# Mutating a minibinder against MazG

The target is the MazG nucleotide pyrophosphohydrolase from the Parcubacteria group.

Target sequence: MEEKTKNALIWIVDILNKHQIPFQISGGFAAKMHGSPRPLNDIDIDIPQDQFSKITSEVKKYITYAPGYFKDKKWNLYIMTLNYHGQEIDIGSADVKIYDNASQTWLPFATNFEKSVWKEVAGIKVPVMPKEELIFYKKFLDGEHQKVDIEALS

Starting binder: QDPERARIRAMRALQARRDEFSDDEFEELEDMIDDISNAGNAEALDEFERALLAGATFDEIRRAFQ

Computed backbone of the complex, before any changes:
């Protein structure tokens, strides 16, 4: 893990813990923590949507995409993006929806904070999305990177 | 970098400029982002985002990423 990634993770986790905000490492970062071989350093974190306002002013200097709803043909979520000294951090709401092409419907994927798998990363303990949940939602996403993650986690 | 996160950032940059593109142009840019993402090319998605943030025209983007 690059030094900038470690520093950014420690920084954001300290902020979340200070405010007692429930969170979970998600996305490709969680897949890497479960052994996915993809070389990535993007930090992906889920928090409840009503907690964004607790940290927005504190992290304001590092915001590259302001907190707000994002919807395209695949994703529907509340998200902000930070860049902390060259490290991207995506903070997303715990109630995302993903479009399922097969059923032509939006499917809810609520983050289950009580099912977190605790891992030691960068010398700190962090809650990580279970690999079964990662496999499940990644099956609705496209691209070779999703296939690699599903294979590694299976 | 994670291609899925790079895709989201590129899409956010595109949507921020929605009014600058016709419906056909916007759809083509969306399709280009999705094609790059499906190939797993996070670096190209980051370049696509940077071009959008820099104000590149539809023709400039199509020429660079087609």
């Amino acid at each position: 893990m690059e030094e900038k990634t470690k520093n950014a993770l420690i920084w954001i986790v300290d902020i979340l813990n200070k405010h007692q905000i429930p969170f979970q490492i998600s996305g490709g970062f969680a897949a890497k923590m479960h052994g996915s071989p993809r070389p990535l350093n993007d930090i992906d974190i889920d928090i409840p949507q009503d907690q964004f306002s607790k940290i927005t002013s504190e992290v304001k200097k590092y915001i590259t995409y302001a907190p707000g709803y994002f919807k395209d043909k695949k994703w529907n979520l509340y998200i902000m993006t930070l860049n902390y000294h060259g490290q991207e951090i995506d903070i997303g709401s715990a109630d995302v929806k993903i479009y399922d092409n097969a059923s032509q419907t939006w499917l809810p994927f609520a983050t289950n904070f009580e099912k977190s798998v605790w891992k030691e990363v960068a010398g700190i303990k962090v809650p990580v999305m279970p690999k079964e949940e990662l496999i499940f939602y990644k099956k609705f996403l496209d691209g070779e990177h999703q296939k690699v993650d599903i294979e590694a986690l299976s | 970098q994670d291609p899925e996160r790079a895709r989201i950032r590129a899409m956010r940059a595109l949507q921020a400029r929605r009014d600058e593109f016709s419906d056909d142009e916007f759809e083509e840019l969306e399709d280009m982002i999705d094609d790059i993402s499906n190939a797993g090319n996070a670096e190209a998605l980051d370049e696509f985002e940077r071009a959008l943030l820099a104000g590149a025209t539809f023709d400039e983007i199509r020429r660079a990423f087609q």

Every structure and outcome here is a computational prediction, and none was measured in an experiment.

## Step 1: E49H

E49H ranked about level with the starting design. In the binder's third helix, glutamate had hydrogen-bonded to the target's Y65 and rested against it. Histidine did both too, which suggests that the negative charge was dispensable. E49 stayed.

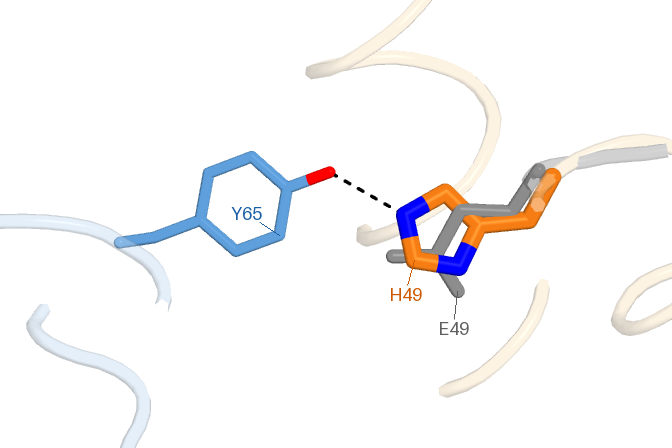
E49H beside the target's Y65, with the old side chain in gray, the new one in orange and target residues in blue. Only one of the repeated predictions is pictured each time, with dashes for its possible hydrogen bonds; only those that persist from model to model count as bonds in the text.

## Step 2: R7E

R7E came out behind in the prediction. Arginine, in the binder's first helix, had formed a salt bridge with the target's D72. Glutamate put a negative charge beside that aspartate instead, so attraction probably turned into repulsion. R7 was kept.

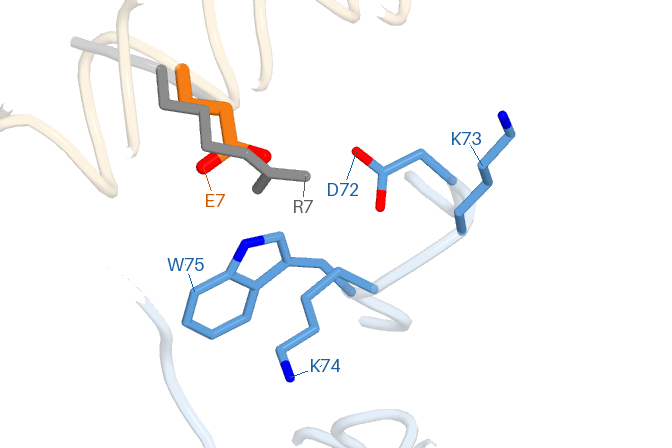
R7E with the target's D72, K73, K74 and W75.

## Step 3: N38K

N38K made no real difference to the ranking. The binder's N38, in the second helix, had shared a backbone-to-backbone hydrogen bond with the target's E144. Lysine lost that bond and leaned on the target's D142, apparently an even trade. It was not adopted.

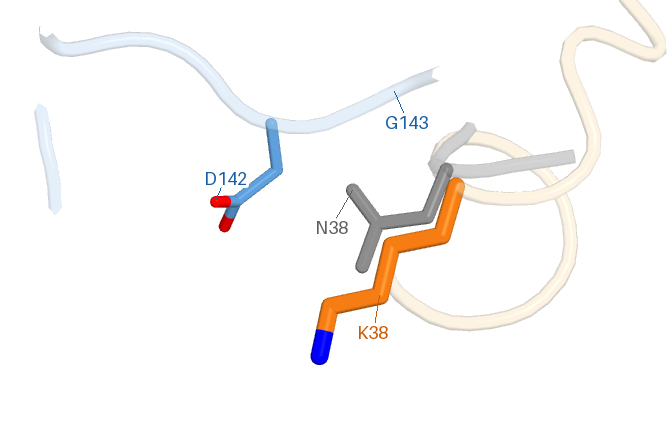
N38K near the target's D142 and G143.

## Step 4: D2S/P3N/R9L

D2S/P3N/R9L ranked far worse than the starting design, and the binder could no longer be placed reliably.

The binder's D2, in the opening loop, had made a salt bridge to the target's R38 and a hydrogen bond to the backbone of G28. In the first helix, P3 had lain against the target's H145, while R9 paired with the target's D42 and D90. Serine and leucine cannot form salt bridges, a plausible cause, though no single mutation can be blamed. All three were dropped.

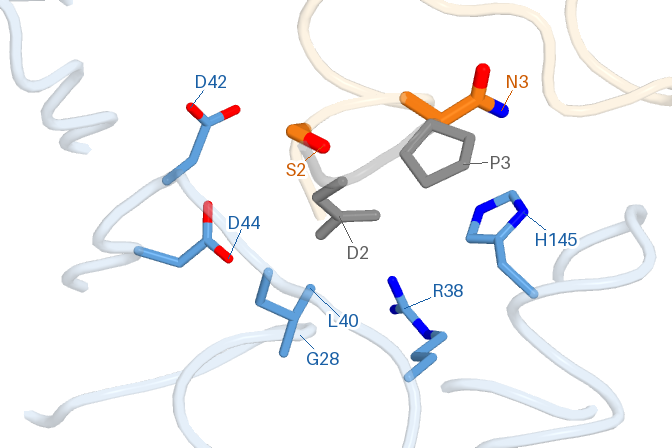
D2S and P3N among the target's G28, R38, L40, D42, D44 and H145.

## Step 5: E4D/S37F/A42G

E4D/S37F/A42G came out ahead in the prediction and became the best design so far.

In the binder's first helix, E4 had hydrogen-bonded to the target's W75 and Q146. The shorter aspartate still lay against W75, but now bonded to H145 and Q146 and formed a salt bridge with the target's K138. In the second helix, the binder's S37 had only grazed the target, whereas phenylalanine settled against the target's D142 and H145. Binder position 42, in the third helix, had no lasting contact before or after.

A better-placed acid and a larger contact surface could both have helped, but their shares cannot be separated.

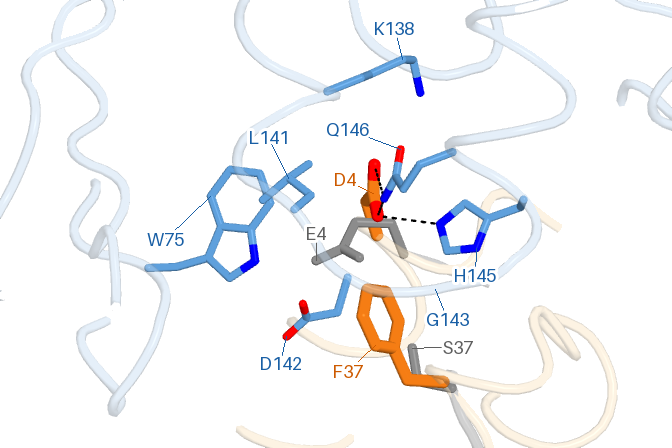
E4D and S37F with target residues including W75, K138, D142, H145 and Q146.

## Step 6: D4A/Q15H/L53A

D4A/Q15H/L53A fell far behind the best design so far and was discarded. Alanine at position 4 gave up the polar bonds to the target's K138, H145 and Q146. Further along the first helix, histidine 15 stayed against the target's F70 but lost glutamine's hydrogen bond to the K71 backbone. The binder's L53 had merely brushed the target's Y65, and alanine had no steady contact. Losing D4 looks the likeliest cause, although it was not isolated here.

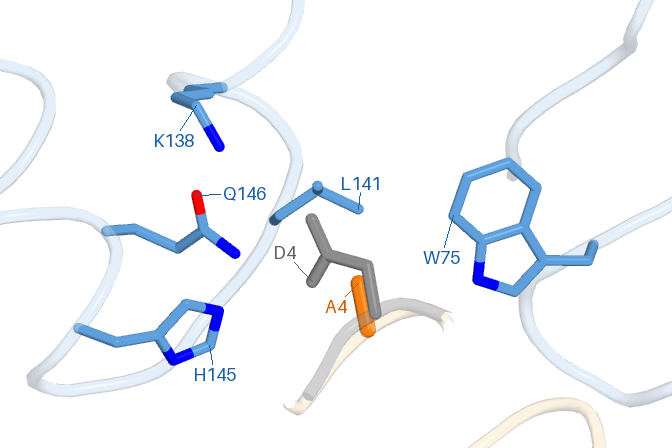
D4A facing the target's W75, K138, L141, H145 and Q146.

## Step 7: P3D/D4E/F37H

The combination P3D/D4E/F37H ranked worse and was set aside. Aspartate 3 traded proline's contact with the target's H145 for a spot near the like-charged D44. Glutamate 4 hydrogen-bonded to the target's W75 but lost the links to K138, H145 and Q146. Histidine 37 left the target's D142, while staying against H145 and hydrogen-bonding to it. Repulsion at position 3 or the extra length at position 4 may have been costly.

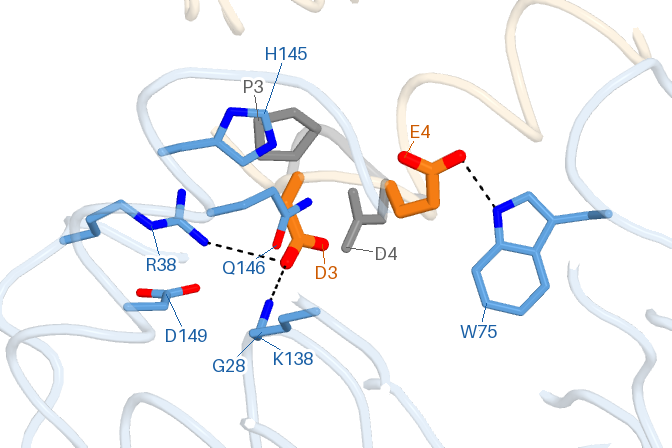
D4E and P3D with target residues including R38, W75, K138, H145 and Q146.

## Step 8: D4L

On its own, D4L ranked far worse, leaving no dependable prediction of where the binder sat. Leucine branches much as aspartate does, but it can neither pair with the target's K138 nor hydrogen-bond to H145 and Q146. This pocket seems to need a polar partner despite the nearby W75. D4 remained.

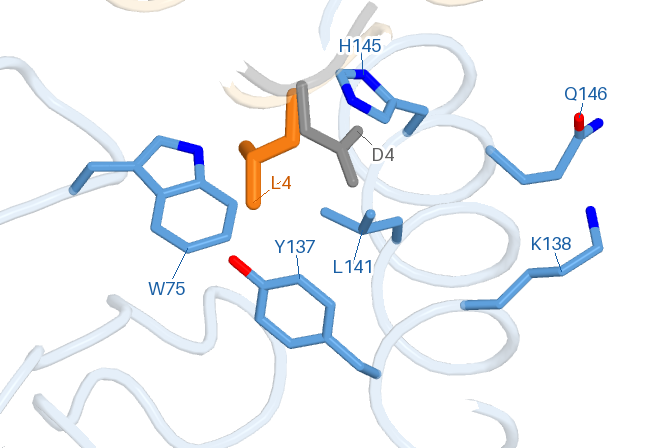
D4L among the target's W75, Y137, K138, L141, H145 and Q146.

## Step 9: R12V

With R12V, the design came out behind in the prediction. From the first helix, arginine had stretched across the target's Y65, F70 and I79 and hydrogen-bonded to the backbones of A66 and I79. Valine kept only the contacts with Y65 and F70, presumably lacking both the reach and the polar tip for the rest. R12 was retained.

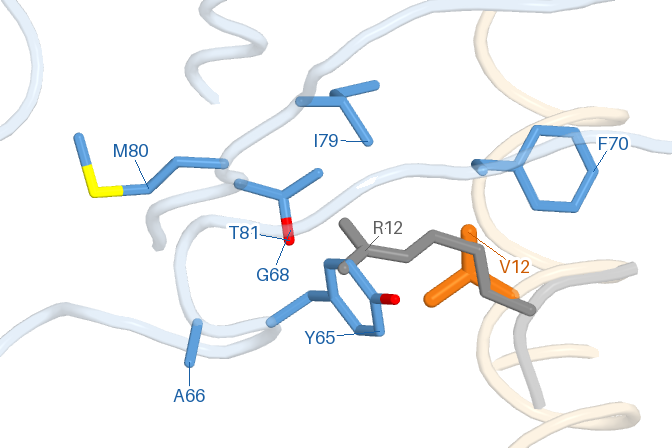
R12V against target residues including Y65, A66, F70 and I79.

## Step 10: F37H

F37H alone ranked better and became the best design so far. Phenylalanine had touched the target's D142 and H145, while histidine touched only H145, and the binder's D4 lost its salt bridge to the target's K138. Those losses do not explain the gain, though a more polar ring may suit this polar patch. The result also suggests that the setback in step 7 came from P3D, D4E or both.

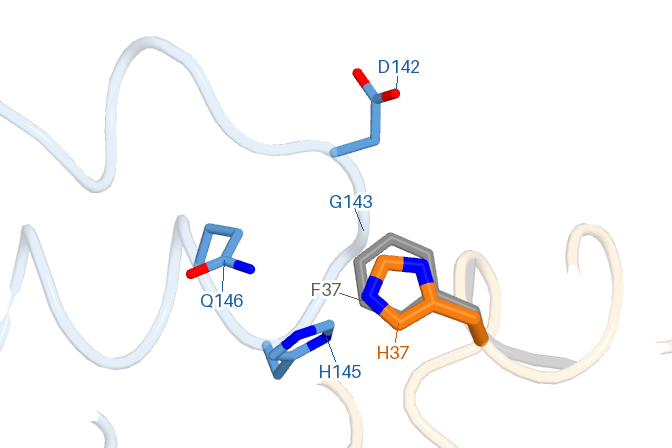
F37H beside the target's D142, G143, H145 and Q146.

## Step 11: R5A/I8T/R12K

R5A/I8T/R12K, all in the first helix, came out far behind in the prediction. Alanine 5 lost arginine's salt bridge to the target's D44. The binder's I8 had nestled among the target's F70, W75 and I79, but threonine reached only F70. Lysine 12 preserved arginine's packing without its hydrogen bonds to the target's backbone. Any of these losses could have contributed, and none of the mutations was kept.

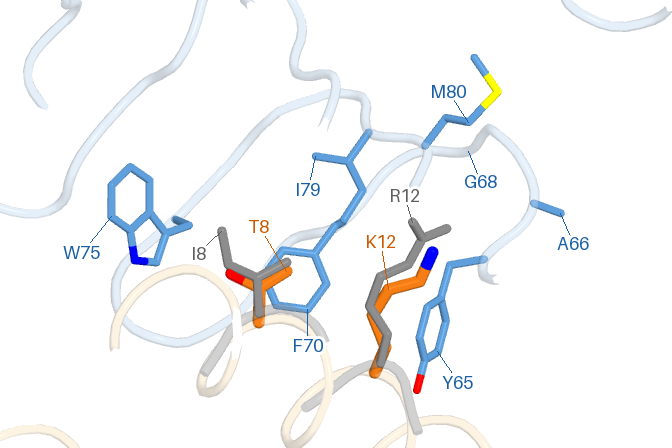
R12K and I8T with target residues including Y65, A66, F70, W75 and I79.

## Step 12: G40A

G40A left the ranking essentially unchanged. In the binder loop after the second helix, the added methyl group turned a glancing touch on the target's H145 into packing, while the binder's D4 slipped off the target's W75. With no evident benefit, G40 stayed.

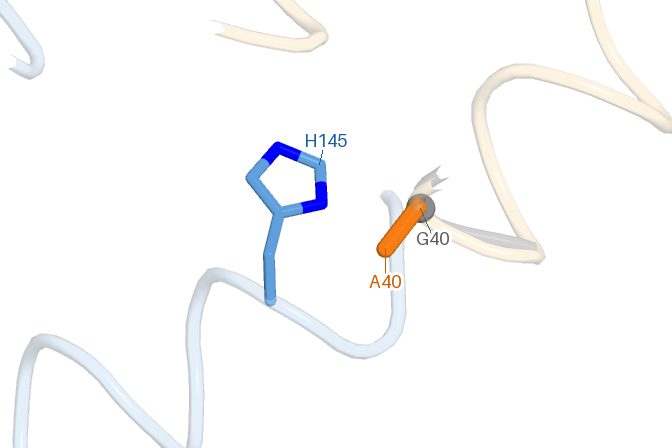
G40A next to the target's H145.

## Step 13: N38K

Tried again on the best design so far, N38K ranked about the same and was passed over. This time lysine preserved the hydrogen bond to the target's E144. That bond joins two backbones, which may be why the side chain mattered little.

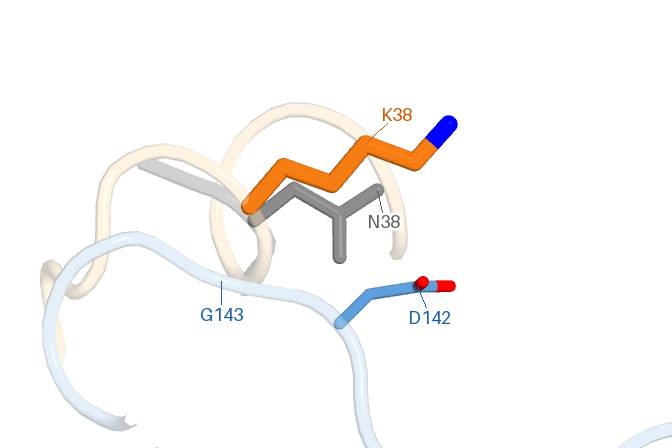
N38K alongside the target's D142 and G143.

## Step 14: R5G

R5G came out ahead in the prediction, giving a new best design so far. Arginine had lain against the target's D44 and D90, forming a salt bridge with D44, whereas glycine hardly reached the target.

The contacts offer no explanation, and glycine usually destabilizes a helix. Perhaps the bulky arginine was awkward to accommodate. Its salt bridge was evidently expendable, which shifts suspicion in step 11 toward I8T and R12K, although alanine and glycine need not behave alike.

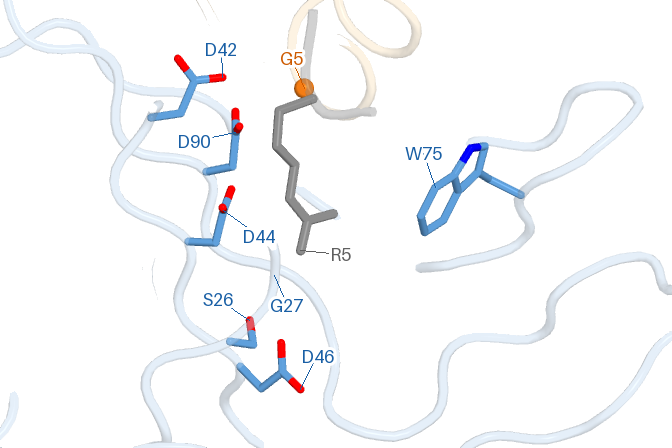
R5G with target residues including D42, D44, W75 and D90.

## Step 15: Q1H

Q1H ranked worse, so Q1 stayed. Glutamine at the binder's tip had only skimmed the target, while histidine lay against the target's N41 and made a backbone hydrogen bond with it. However, the binder's D4, I8 and M11 lost contact with the target's W75, I79 and D72, respectively. The new grip may have come at the first helix's expense.

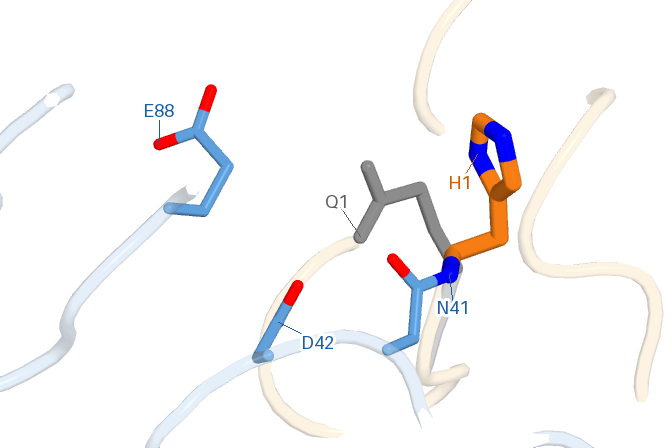
Q1H near the target's N41, D42 and E88.

## Step 16: N38K/E60Q/R63D

N38K/E60Q/R63D finished behind in the prediction and was not carried forward. Lysine 38 kept the backbone bond to the target's E144 and added contact with D142. Binder positions 60 and 63, in the fourth helix, had no stable target contact either way. Since N38K alone had been neutral in earlier designs, the distant mutations may have acted through the binder's own fold or charge.

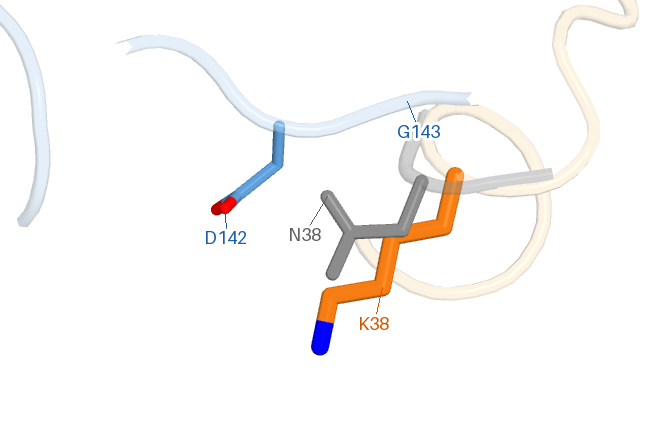
N38K with the target's D142 and G143.

## Step 17: E49L

E49L ranked worse than the best design so far, and E49 was kept. Leucine could not hydrogen-bond to the target's Y65 and scarcely touched it. Histidine had preserved both the bond and the ranking in step 1, so this position seems to favor a hydrogen-bonding side chain, charged or not.

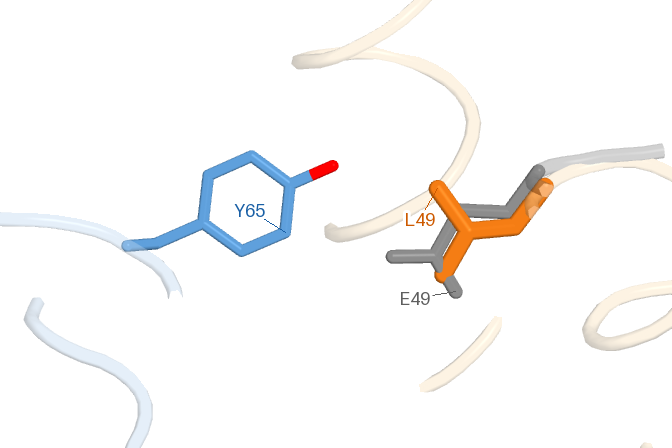
E49L beside the target's Y65.

## Step 18: D2L

D2L came out far behind in the prediction and was rejected. Aspartate had paired with the target's R38, despite sitting near the acidic D42 and D44. Leucine instead lodged against target residues including D44, I79 and D90, and the binder shifted. Its P3 left the target's H145, and its D4 lost the target's W75 and Q146. The salt bridge probably helped hold this end in position.

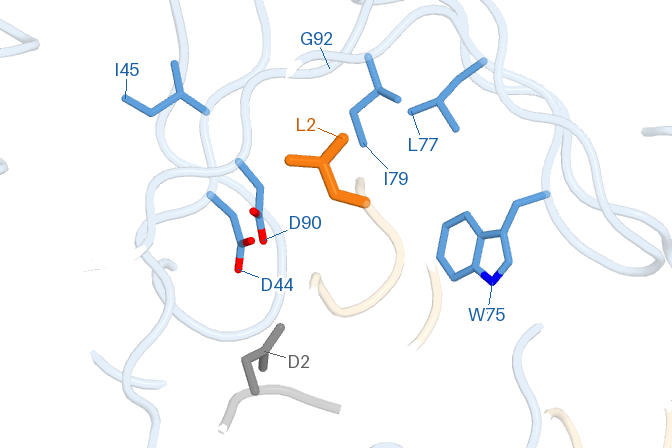
D2L with target residues including D44, I79 and D90, showing the old binder laid onto the new pose.

## The final design

The best design overall came from step 14 and carried E4D/R5G/S37H/A42G relative to the start. It ranked far better than the starting design, with a confidently predicted interface.

Final binder: QDPDGARIRAMRALQARRDEFSDDEFEELEDMIDDIHNAGNGEALDEFERALLAGATFDEIRRAFQ

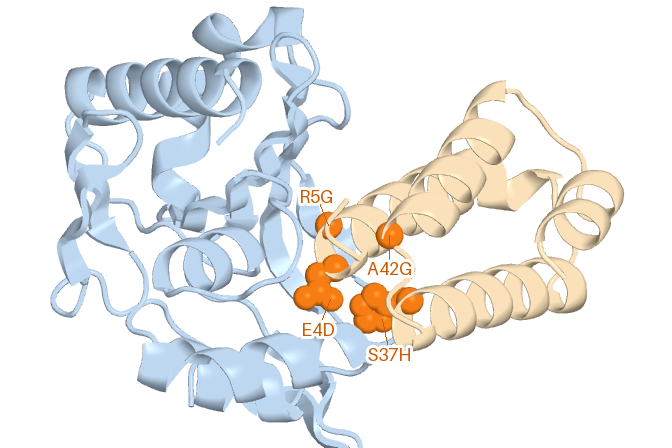
The whole final complex, with the target in pale blue, the binder in pale orange and side chains that differ from the start as orange spheres.

## What this target wants

The predictions favor an interface carried by the binder's opening loop and first helix. The clearest preferences are for aspartate at position 2, paired with the target's R38, and aspartate at position 4, hydrogen-bonded to the target's H145 and Q146. Position 7 favors a positive charge facing the target's D72, and position 12 a long arginine that spans the target's Y65 and F70 and bonds to its backbone.

The binder's P3, I8, R9 and Q15 were changed only in combinations, so their roles are less certain. The models support keeping P3 against the target's H145, a hydrophobic residue at 8 among F70, W75 and I79, a positive charge at 9 for D42 and D90, and Q15's bond to the K71 backbone.

Elsewhere, the predictions prefer glycine to arginine at binder position 5, histidine to phenylalanine at 37, and a hydrogen-bonding partner for the target's Y65 at 49. They argue against replacing these polar anchors with hydrophobic side chains, placing an acid opposite the target's D72, or adding contacts at the tip that unsettle the first helix.